# An antibody Fv against a putative pterin-4-alpha-carbinolamine dehydratase

The binder covers a patch of a putative pterin-4-alpha-carbinolamine dehydratase from an Actinomycetota bacterium: an N-terminal loop, the short helix that follows, and neighboring loops. The binder is an antibody Fv, numbered sequentially along each chain. Its residues are labeled heavy or light, and unlabeled residues belong to the target. All structures here are computational predictions, and every outcome is calculated from the modeled interface rather than measured.

Target: MRYTPLDDEAARALPQLADWNIGDGSISREFQLRSFAVIADFVRDVISASDRLDHHPDIDIRYPNRVFIRVTTHAVGGLSTHDVELATEIDSISRRV

Starting design: VH: EVQLQESGPGLVQPSQSLSITCTVSGFSLTDYSVHWVRQSPGKGLEWLGVIYTDGNPRYNAAFISRLSISKDNSKSQVFFKMNSLQTNDTAIYFCVRTDYTENYLAYWGQGTLVTVSA VL: DVLMTQTPLSLPVSLGDQASISCRSSQTLLSPLLLLFLEWYLQKPGQSPKLLIYKGSNRASGVPDRFSGSGSGTDFTLKISRVEAADLGVYYCFQGLFLPRTFGGGTKLEIK

Predicted structure:
């Protein structure tokens, strides 16, 4: 897969990343879910999408209902088009669970 | 008033290093990124790199092996260093601040001419 | 790198003529969004570049309405409806979405 690097300032202006925090060469978002049990469904679907896209986030699960996700592209030392694609998919998953 | 001013050596011999200091005023380096652009007869305008507000630099891949950008927020200074200069590195070097909202290249220094000659 | 191909390289005109400058991006990923980061700069002799157009069509403060930008996807155009002496210089298109940020090769607008 080809990694096309993105400017961090430009990434902050992308509509797809409106709900994500951008800093230190990465994007991150905390998701508040309905319950701890729903986290299992969310994380399963995030992992599945990550495998399909061949781009993987860091996932941090916190009781009672929070998941913190961080995405970056190590191959380019920052953000790439793949981070935007994965973030878009993760946002979609969060709306379905 | 927003100002950026480049200070560089003028003349550099081939294989030597280039150091340019960009001194800024009218804004804080904790609030704004600073970009570097050069202009040469052979390649026109080239974006070289940026230092973001958090101190994370990013570089044009063509220069990454020989370029470093750093800053001192308290001194309002950005430092540009490029190693292994060749004659085709002869250019006017600019430091540039982006617009806060729209991210275009809003404020340019006057530029400093660097001539690489044996 | 995203290549911004600018045509023509030289554009001789008479004062009062219409002028048109083309810019094409080599990158198609996220290309519907490229317009948000597509800019035009004018550099007059002895000066630093100055912004004319941002987001493909928005005129910067103080830029007269005879300048217009248009385009979408990978193809962009700058038009000047009636060229004045103050418009002479080198025009650059620019994309600020992808790293490295890249300029077009420039178009010199000059008197015929």
């Amino acid at each position: 897969m080809r990694y096309t690097p993105l400017d961090d300032e430009a990434a902050r202006a992308l509509p797809q990343l409106a709900d994500w925090n951008i800093g230190d060469g990465s994007i991150s978002r905390e998701f508040q879910l309905r319950s701890f049990a729903v986290i299992a469904d969310f994380v399963r679907d995030v992992i599945s999408a990550s495998d399909r896209l061949d781009h993987h986030p860091d996932i941090d699960i916190r009781y009672p209902n929070r998941v913190f996700i961080r995405v970056t592209t190590h191959a380019v030392g920052g953000l790439s088009t793949h981070d935007v694609e994965l973030a878009t998919e993760i946002d979609s998953i969060s709306r379905r669970v | 008033e927003v100002q950026l001013q480049e200070s560089g050596p003028g003349l550099v011999q081939p294989s030597q290093s280039l150091s340019i200091t960009c001194t800024v005023s009218g804004f804080s380096l904790t609030d704004y990124s600073v970009h570097w652009v050069r202009q040469s007869p052979g390649k026109g305008l080239e974006w070289l790199g940026v230092i973001y507000t958090d101190g994370n630099p990013r570089y044009n891949a063509a220069f990454i092996s020989r370029l470093s950008i750093s800053k001192d927020n308290s001194k309002s200074q950005v430092f540009f260093k490029m190693n292994s200069l060749q004659t085709n590195d002869t250019a006017i070097y600019f430091c540039v601040r982006t617009d806060y909202t729209e991210n275009y290249l809003a404020y340019w220094g006057q530029g400093t001419l660097v001539t690489v000659s044996a | 790198d995203v290549l911004m191909t600018q045509t023509p390289l030289s554009l001789p005109v008479s004062l009062g003529d219409q002028a048109s400058i083309s810019c094409r991006s080599s990158q198609t990923l996220l290309s519907p969004l490229l317009l948000l980061f597509l800019e035009w700069y004018l550099q007059k002799p002895g000066q630093s570049p100055k912004l004319l157009i941002y987001k493909g069509s928005n005129r910067a403060s103080g830029v007269p309405d005879r300048f217009s930008g248009s385009g979408s996807g990978t193809d962009f155009t700058l038009k000047i409806s009636r060229v004045e002496a103050a418009d002479l210089g080198v025009y650059y298109c620019f994309q600020g979405l992808f790293l490295p940020r890249t300029f077009g090769g420039g178009t010199k607008l000059e008197i015929k």

Each trial mutates the working design, the best so far, and is compared with it.

## The light chain along the N-terminal loop and helix

Trial 1 is light L97N/R101Y. Both sit in CDR-L3, where light L97 rests against L6 and L14 and shares a backbone hydrogen bond with D7, while light R101 forms salt bridges with D7 and E9. The variant comes out far behind in the prediction. It cannot be docked reliably, plausibly because it gives up both a hydrophobic contact and a charge suited to the acidic pair.

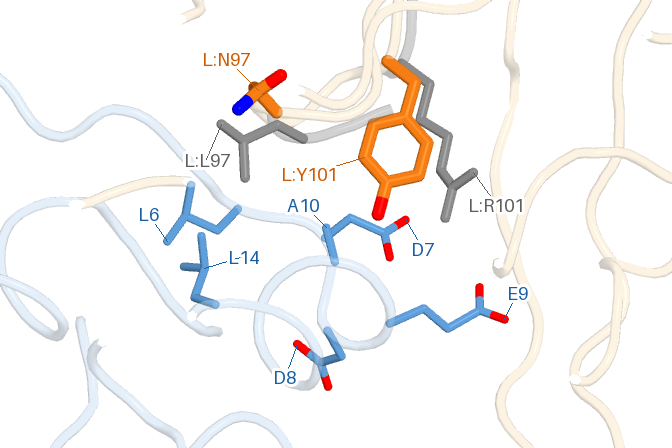
Light L97N/R101Y laid onto the earlier pose near L6, D7 and E9, with old side chains gray, new ones orange and target residues blue. In every panel, a dashed line is a polar contact in that particular model; the text counts only contacts that most of the models share.

Trial 2 combines heavy H35K with light F37T/L97F. Heavy H35 hydrogen-bonds to E9, light F37 covers A10, A13 and L14, and light L97 meets L6 and L14. This set underperforms badly in silico. No dependable complex emerges, so the contacts cannot tell us which mutation is responsible.

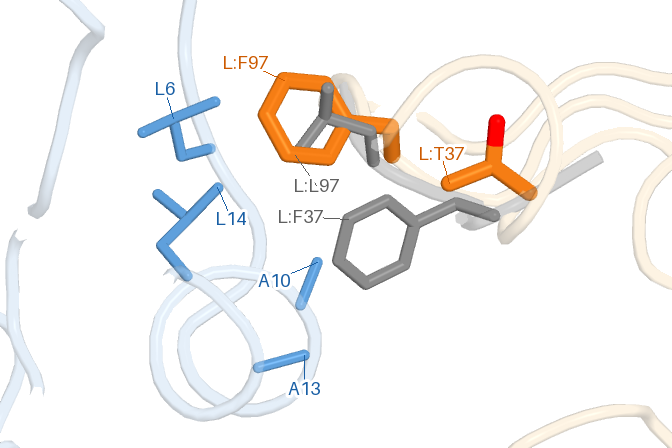
Light L97F and F37T beside L6, A10, A13 and L14.

Trial 3 is light L33Y/F98L. Light L33, in CDR-L1, touches L14, and light F98, in CDR-L3, lies over T4 and L6. The pair comes out ahead in the prediction and enters the working design. The tyrosine spans L14, P15 and Q16, while the leucine retains only T4. The ring's wider coverage may outweigh the lost L6 contact, though neither mutation is tested alone.

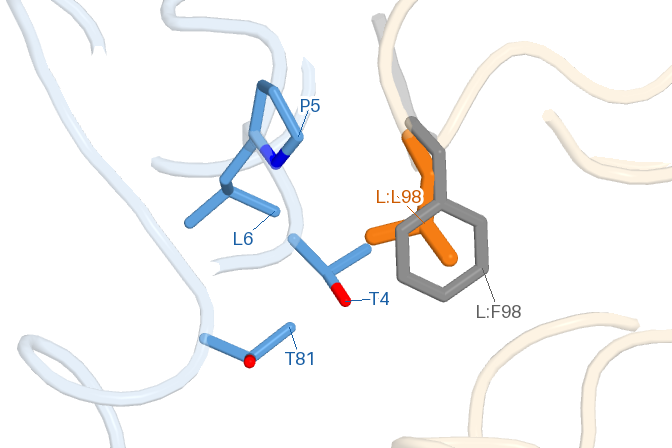
Light F98L near T4, P5 and L6.

## CDR-H2 and CDR-L1

Trial 4 pairs heavy N56S with light F37L. Heavy N56, in CDR-H2, grazes G25 and G77, and light F37 lies across A10, A13 and L14. In silico, the result underperforms by a wide margin. The serine has no lasting hold on the target and the leucine reaches only A10. Shrinking both side chains with nothing to compensate may leave too little contact.

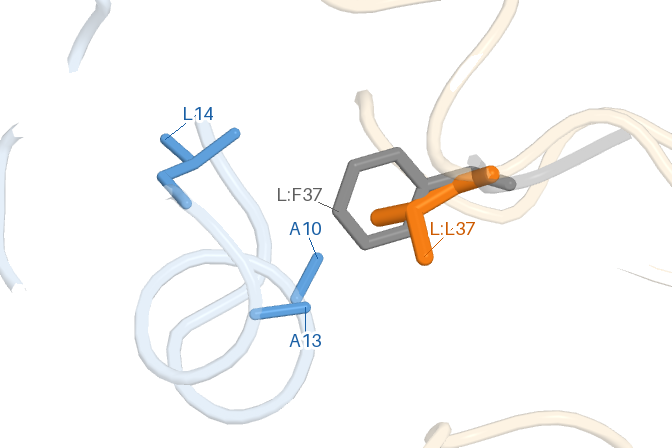
Light F37L facing A10, A13 and L14.

Trial 5 takes heavy N56S with light L30M, replacing the same asparagine and a CDR-L1 leucine that leans on T81. The prediction puts it far behind. Methionine keeps T81, but the serine is disengaged, heavy R58 loses its hydrogen bond to the V76 backbone, and light Y33 slips off P15. Suspicion falls on the serine, common to both trials, without proof.

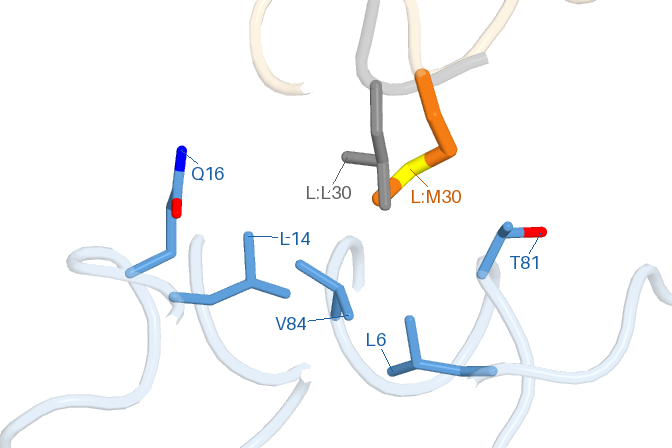
Light L30M with T81, L6 and L14 nearby.

## Around the acidic D7–E9 stretch

Trial 6 joins heavy H35R to light F37V/L99K. Heavy H35 bonds to E9 and light F37 covers the helix. Light L99 lies along P5, L6 and D7, with a backbone hydrogen bond to P5. The variant comes out far behind in the prediction, and its placement is uncertain. Positive charge might seem ideal near these acids, but long charged side chains may not fit the available space.

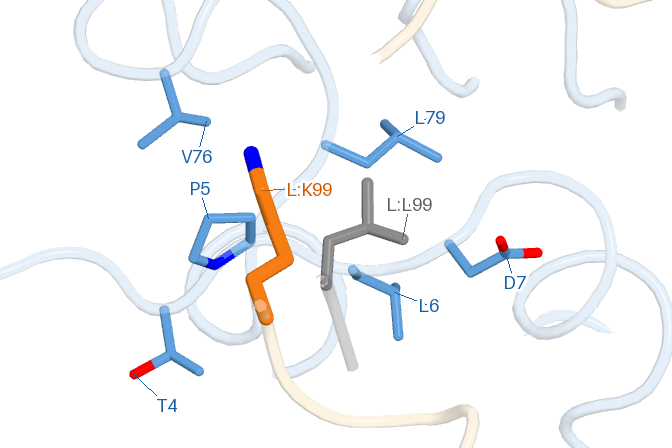
Light L99K laid onto the earlier pose along P5, L6 and D7.

Trial 7 is heavy D54S/R58Q with light L98Q. Heavy D54 hydrogen-bonds to the D24 backbone, despite their like charges. Heavy R58 forms a salt bridge with D8, bonds to the V76 backbone and rests on G78, and light L98 touches T4. These mutations heavily underperform in silico, yielding no trustworthy complex. Glutamine cannot supply the salt bridge, which may be part of the cost.

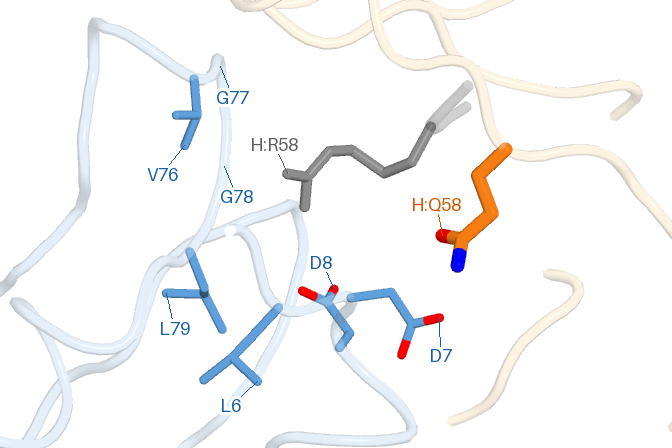
Heavy R58Q near D8, V76 and G78.

Trial 8 is heavy T53D/N103Y. Heavy T53, in CDR-H2, has no consistent partner, while heavy N103, in CDR-H3, contacts E9 and bonds to its backbone. The variant outperforms the working design in silico and replaces it. The aspartate forms a salt bridge with R12, and the tyrosine trades the hydrogen bond for coverage of E9, R12 and A13. Heavy S33 also gains a hydrogen bond to E9, and heavy Y52 now touches D7. Charge pairing and a broad ring against the helix could both contribute.

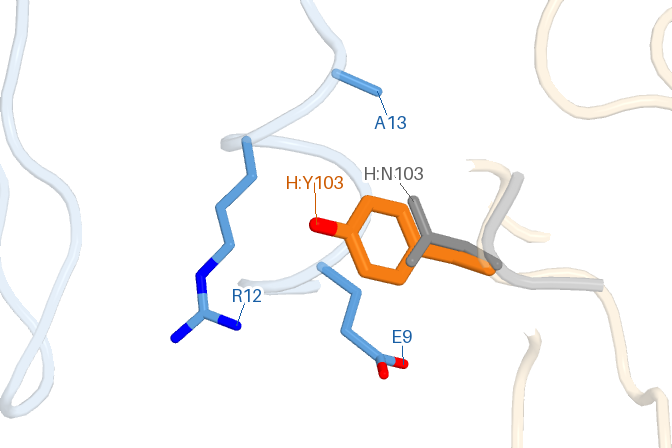
Heavy N103Y against E9, R12 and A13.

Trial 9 brings together heavy D54N and light G96E/L98Y. Heavy D54 bonds to the D24 backbone, light G96 brushes D7 and A10, and light L98 meets T4. It lands far behind in the prediction, with no settled binding mode. A glutamate in place of glycine could crowd the interface and repel D7.

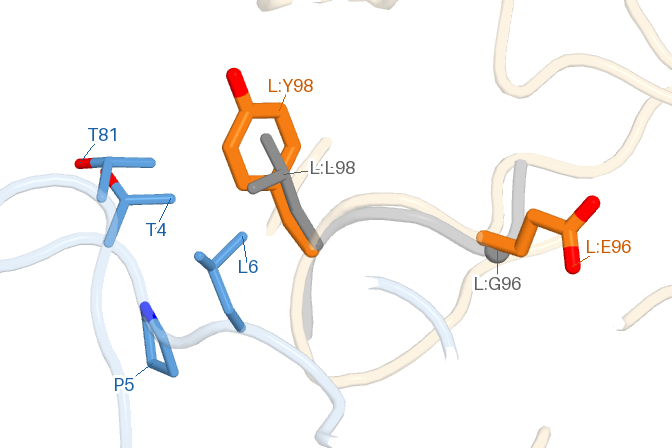
Light L98Y and G96E, with T4, P5 and L6 drawn.

## The helix and its flanking loops

Trial 10 combines heavy D53Y with light L30F/Y33L. The old residues engage R12, T81 and the L14–Q16 stretch, respectively. The combination underperforms in silico. Heavy Y53 contacts and hydrogen-bonds to R12, and light F30 keeps T81. Light L33 reaches only L14, which light L97 no longer touches. Losing the salt bridge and some hydrophobic coverage probably explains the decline.

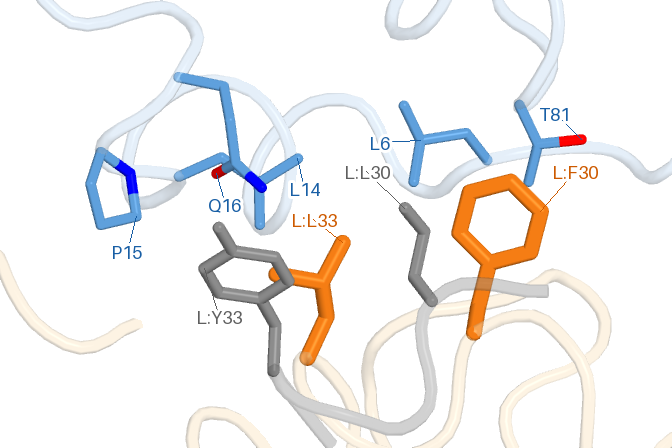
Light Y33L and L30F near L14, P15, Q16 and T81.

Trial 11 is heavy Y103Q with light L99Y. Heavy Y103 covers E9, R12 and A13, and light L99 follows P5 through D7. The prediction leaves this pair far behind and cannot position it with confidence. Glutamine offers the helix less flat surface, and tyrosine may fit poorly against the loop.

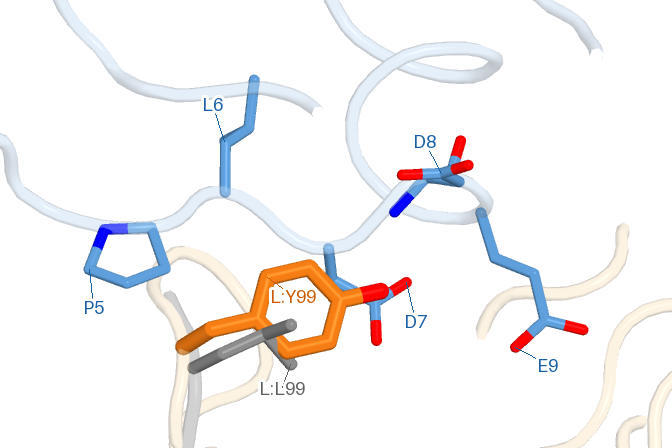
Light L99Y laid onto the earlier pose beside P5, L6 and D7.

Trial 12 is heavy E102Y/Y103N with light Y33L. Heavy E102, in CDR-H3, makes no regular contact, whereas the tyrosines cover the helix and L14–Q16. The variant underperforms severely in silico, and its docking is unreliable. Both reversions restore starting residues, so the new heavy Y102 or the altered context may add to the cost of losing the rings.

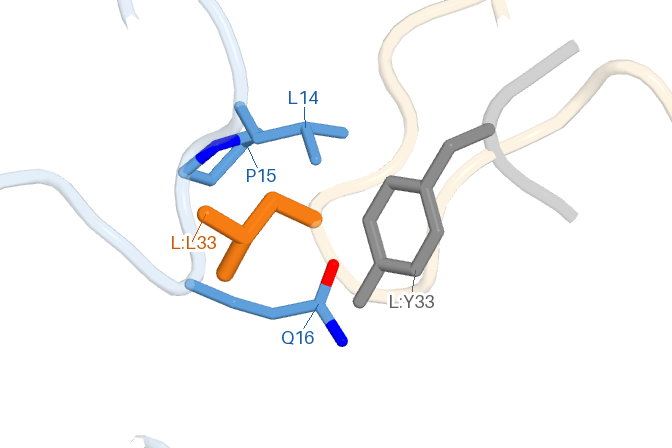
Light Y33L laid onto the earlier pose near L14, P15 and Q16.

Trial 13 pairs heavy T98K with light L99M. Heavy T98, in CDR-H3, touches and hydrogen-bonds to E9, and light L99 lines P5 through D7. It comes out far behind in the prediction, without a credible complex. Methionine is a mild substitution, so lysine crowding the E9 site is a reasonable guess.

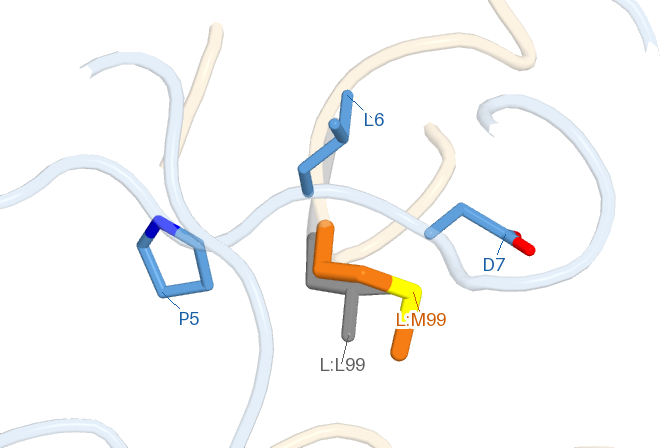
Light L99M alongside P5, L6 and D7.

## The glycine-containing loops and the CDR-L1 edge

Trial 14 is heavy R58T with light Y33L/F37Y. Heavy R58 now bonds to the L6 and L79 backbones, pairs with D8 and rests on G78. Light Y33 covers L14–Q16, and light F37 covers A10, A13 and L14. In silico, the set underperforms sharply. No firm placement is found, perhaps because threonine has neither arginine's reach nor its charge.

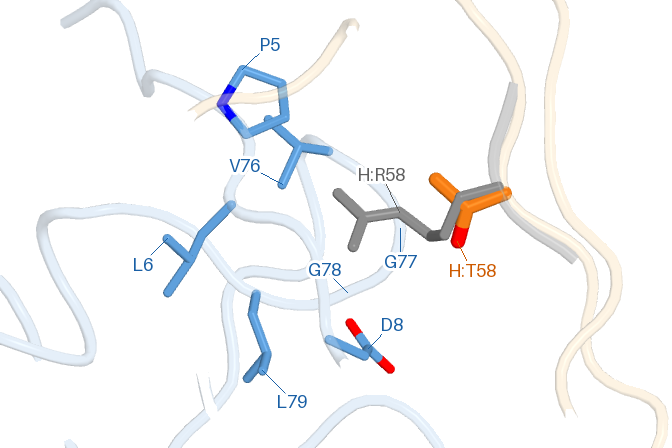
Heavy R58T laid onto the earlier pose near L6, D8, G78 and L79.

Trial 15 is heavy N56Y/P57K with light F37L. Heavy N56 skims D8 and G25, heavy P57 has no stable contact, and light F37 spans A10, A13 and L14. The variant comes out ahead in the prediction and becomes the working design. Heavy Y56 lies over D24, G25 and G77 and hydrogen-bonds to the G77 backbone, while heavy R58 gains contact and a backbone bond there too. Heavy K57 stays unengaged, light L37 touches only A10, and light L36 shifts from P15 to L14.

Glycines leave backbone exposed for a ring to lie against, making the tyrosine a likely, though not isolated, contributor. Light F37L, also present in trial 4, is evidently tolerable in this setting.

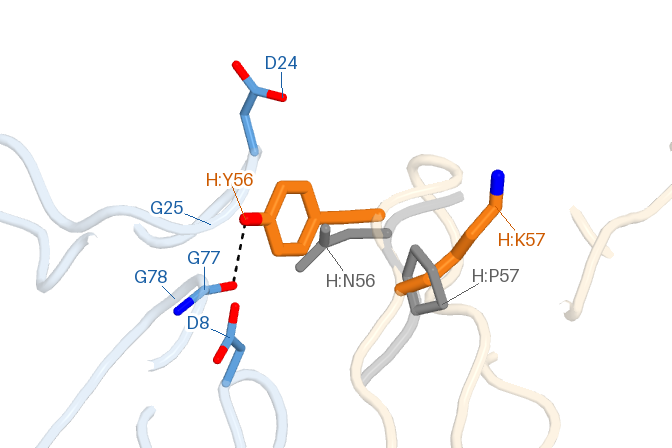
Heavy N56Y/P57K near D24, G25 and G77.

Trial 16 is light Y33I/L37V, replacing residues that touch L14–Q16 and A10, respectively. The prediction places it behind. The isoleucine makes a backbone hydrogen bond to Q16 but loses the ring's coverage, and the valine no longer holds A10. Light L30 also leaves T81, and light L36 leaves L14, suggesting that the smaller side chains loosen CDR-L1.

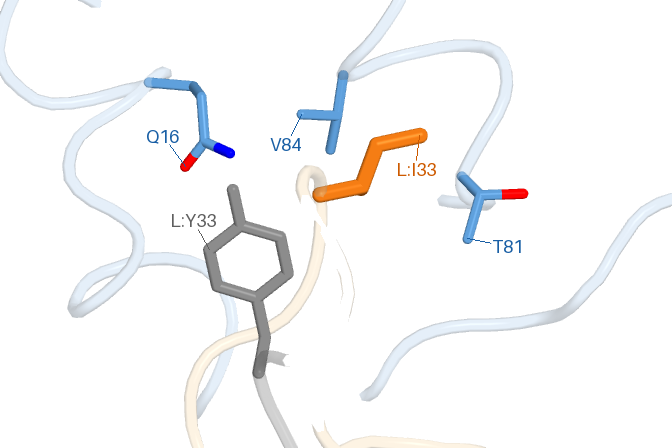
Light Y33I near Q16 and T81, with the old binder laid onto the new pose.

## The interface as a whole

The best design is that of trial 15, which carries heavy T53D/N56Y/P57K/N103Y and light L33Y/F37L/F98L. It far outperforms the starting design in silico, with a confidently predicted interface.

Final design: VH: EVQLQESGPGLVQPSQSLSITCTVSGFSLTDYSVHWVRQSPGKGLEWLGVIYDDGYKRYNAAFISRLSISKDNSKSQVFFKMNSLQTNDTAIYFCVRTDYTEYYLAYWGQGTLVTVSA VL: DVLMTQTPLSLPVSLGDQASISCRSSQTLLSPYLLLLLEWYLQKPGQSPKLLIYKGSNRASGVPDRFSGSGSGTDFTLKISRVEAADLGVYYCFQGLLLPRTFGGGTKLEIK

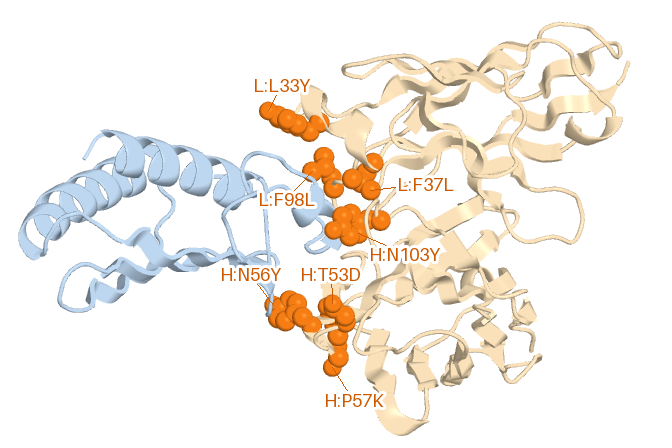
The final complex, with the target pale blue, the binder pale orange and side chains that differ from the start as orange spheres.

The predictions favor a polar center built around the target's acids. Heavy S33, H35 and T98 hydrogen-bond to E9, light R101 pairs with D7 and E9, and heavy R58 pairs with D8 while bonding to nearby backbone. Heavy D54 holds the D24 backbone. The heavy D53 salt bridge to R12 is less certain, as it is not among the final design's contacts.

Around that center, they favor leucines at light 97 and 99 against the N-terminal loop, and broad tyrosine rings: heavy 52 over D7–E9, heavy 56 over the glycines, heavy 103 on the helix and light 33 across L14–Q16.

They disfavor combinations that remove either arginine, put long basic side chains at heavy 35 or 98, place an acid beside D7, or shrink heavy 56, heavy 103 or light 33. Because every trial changes several residues, these preferences are inferred from combinations rather than established for single positions.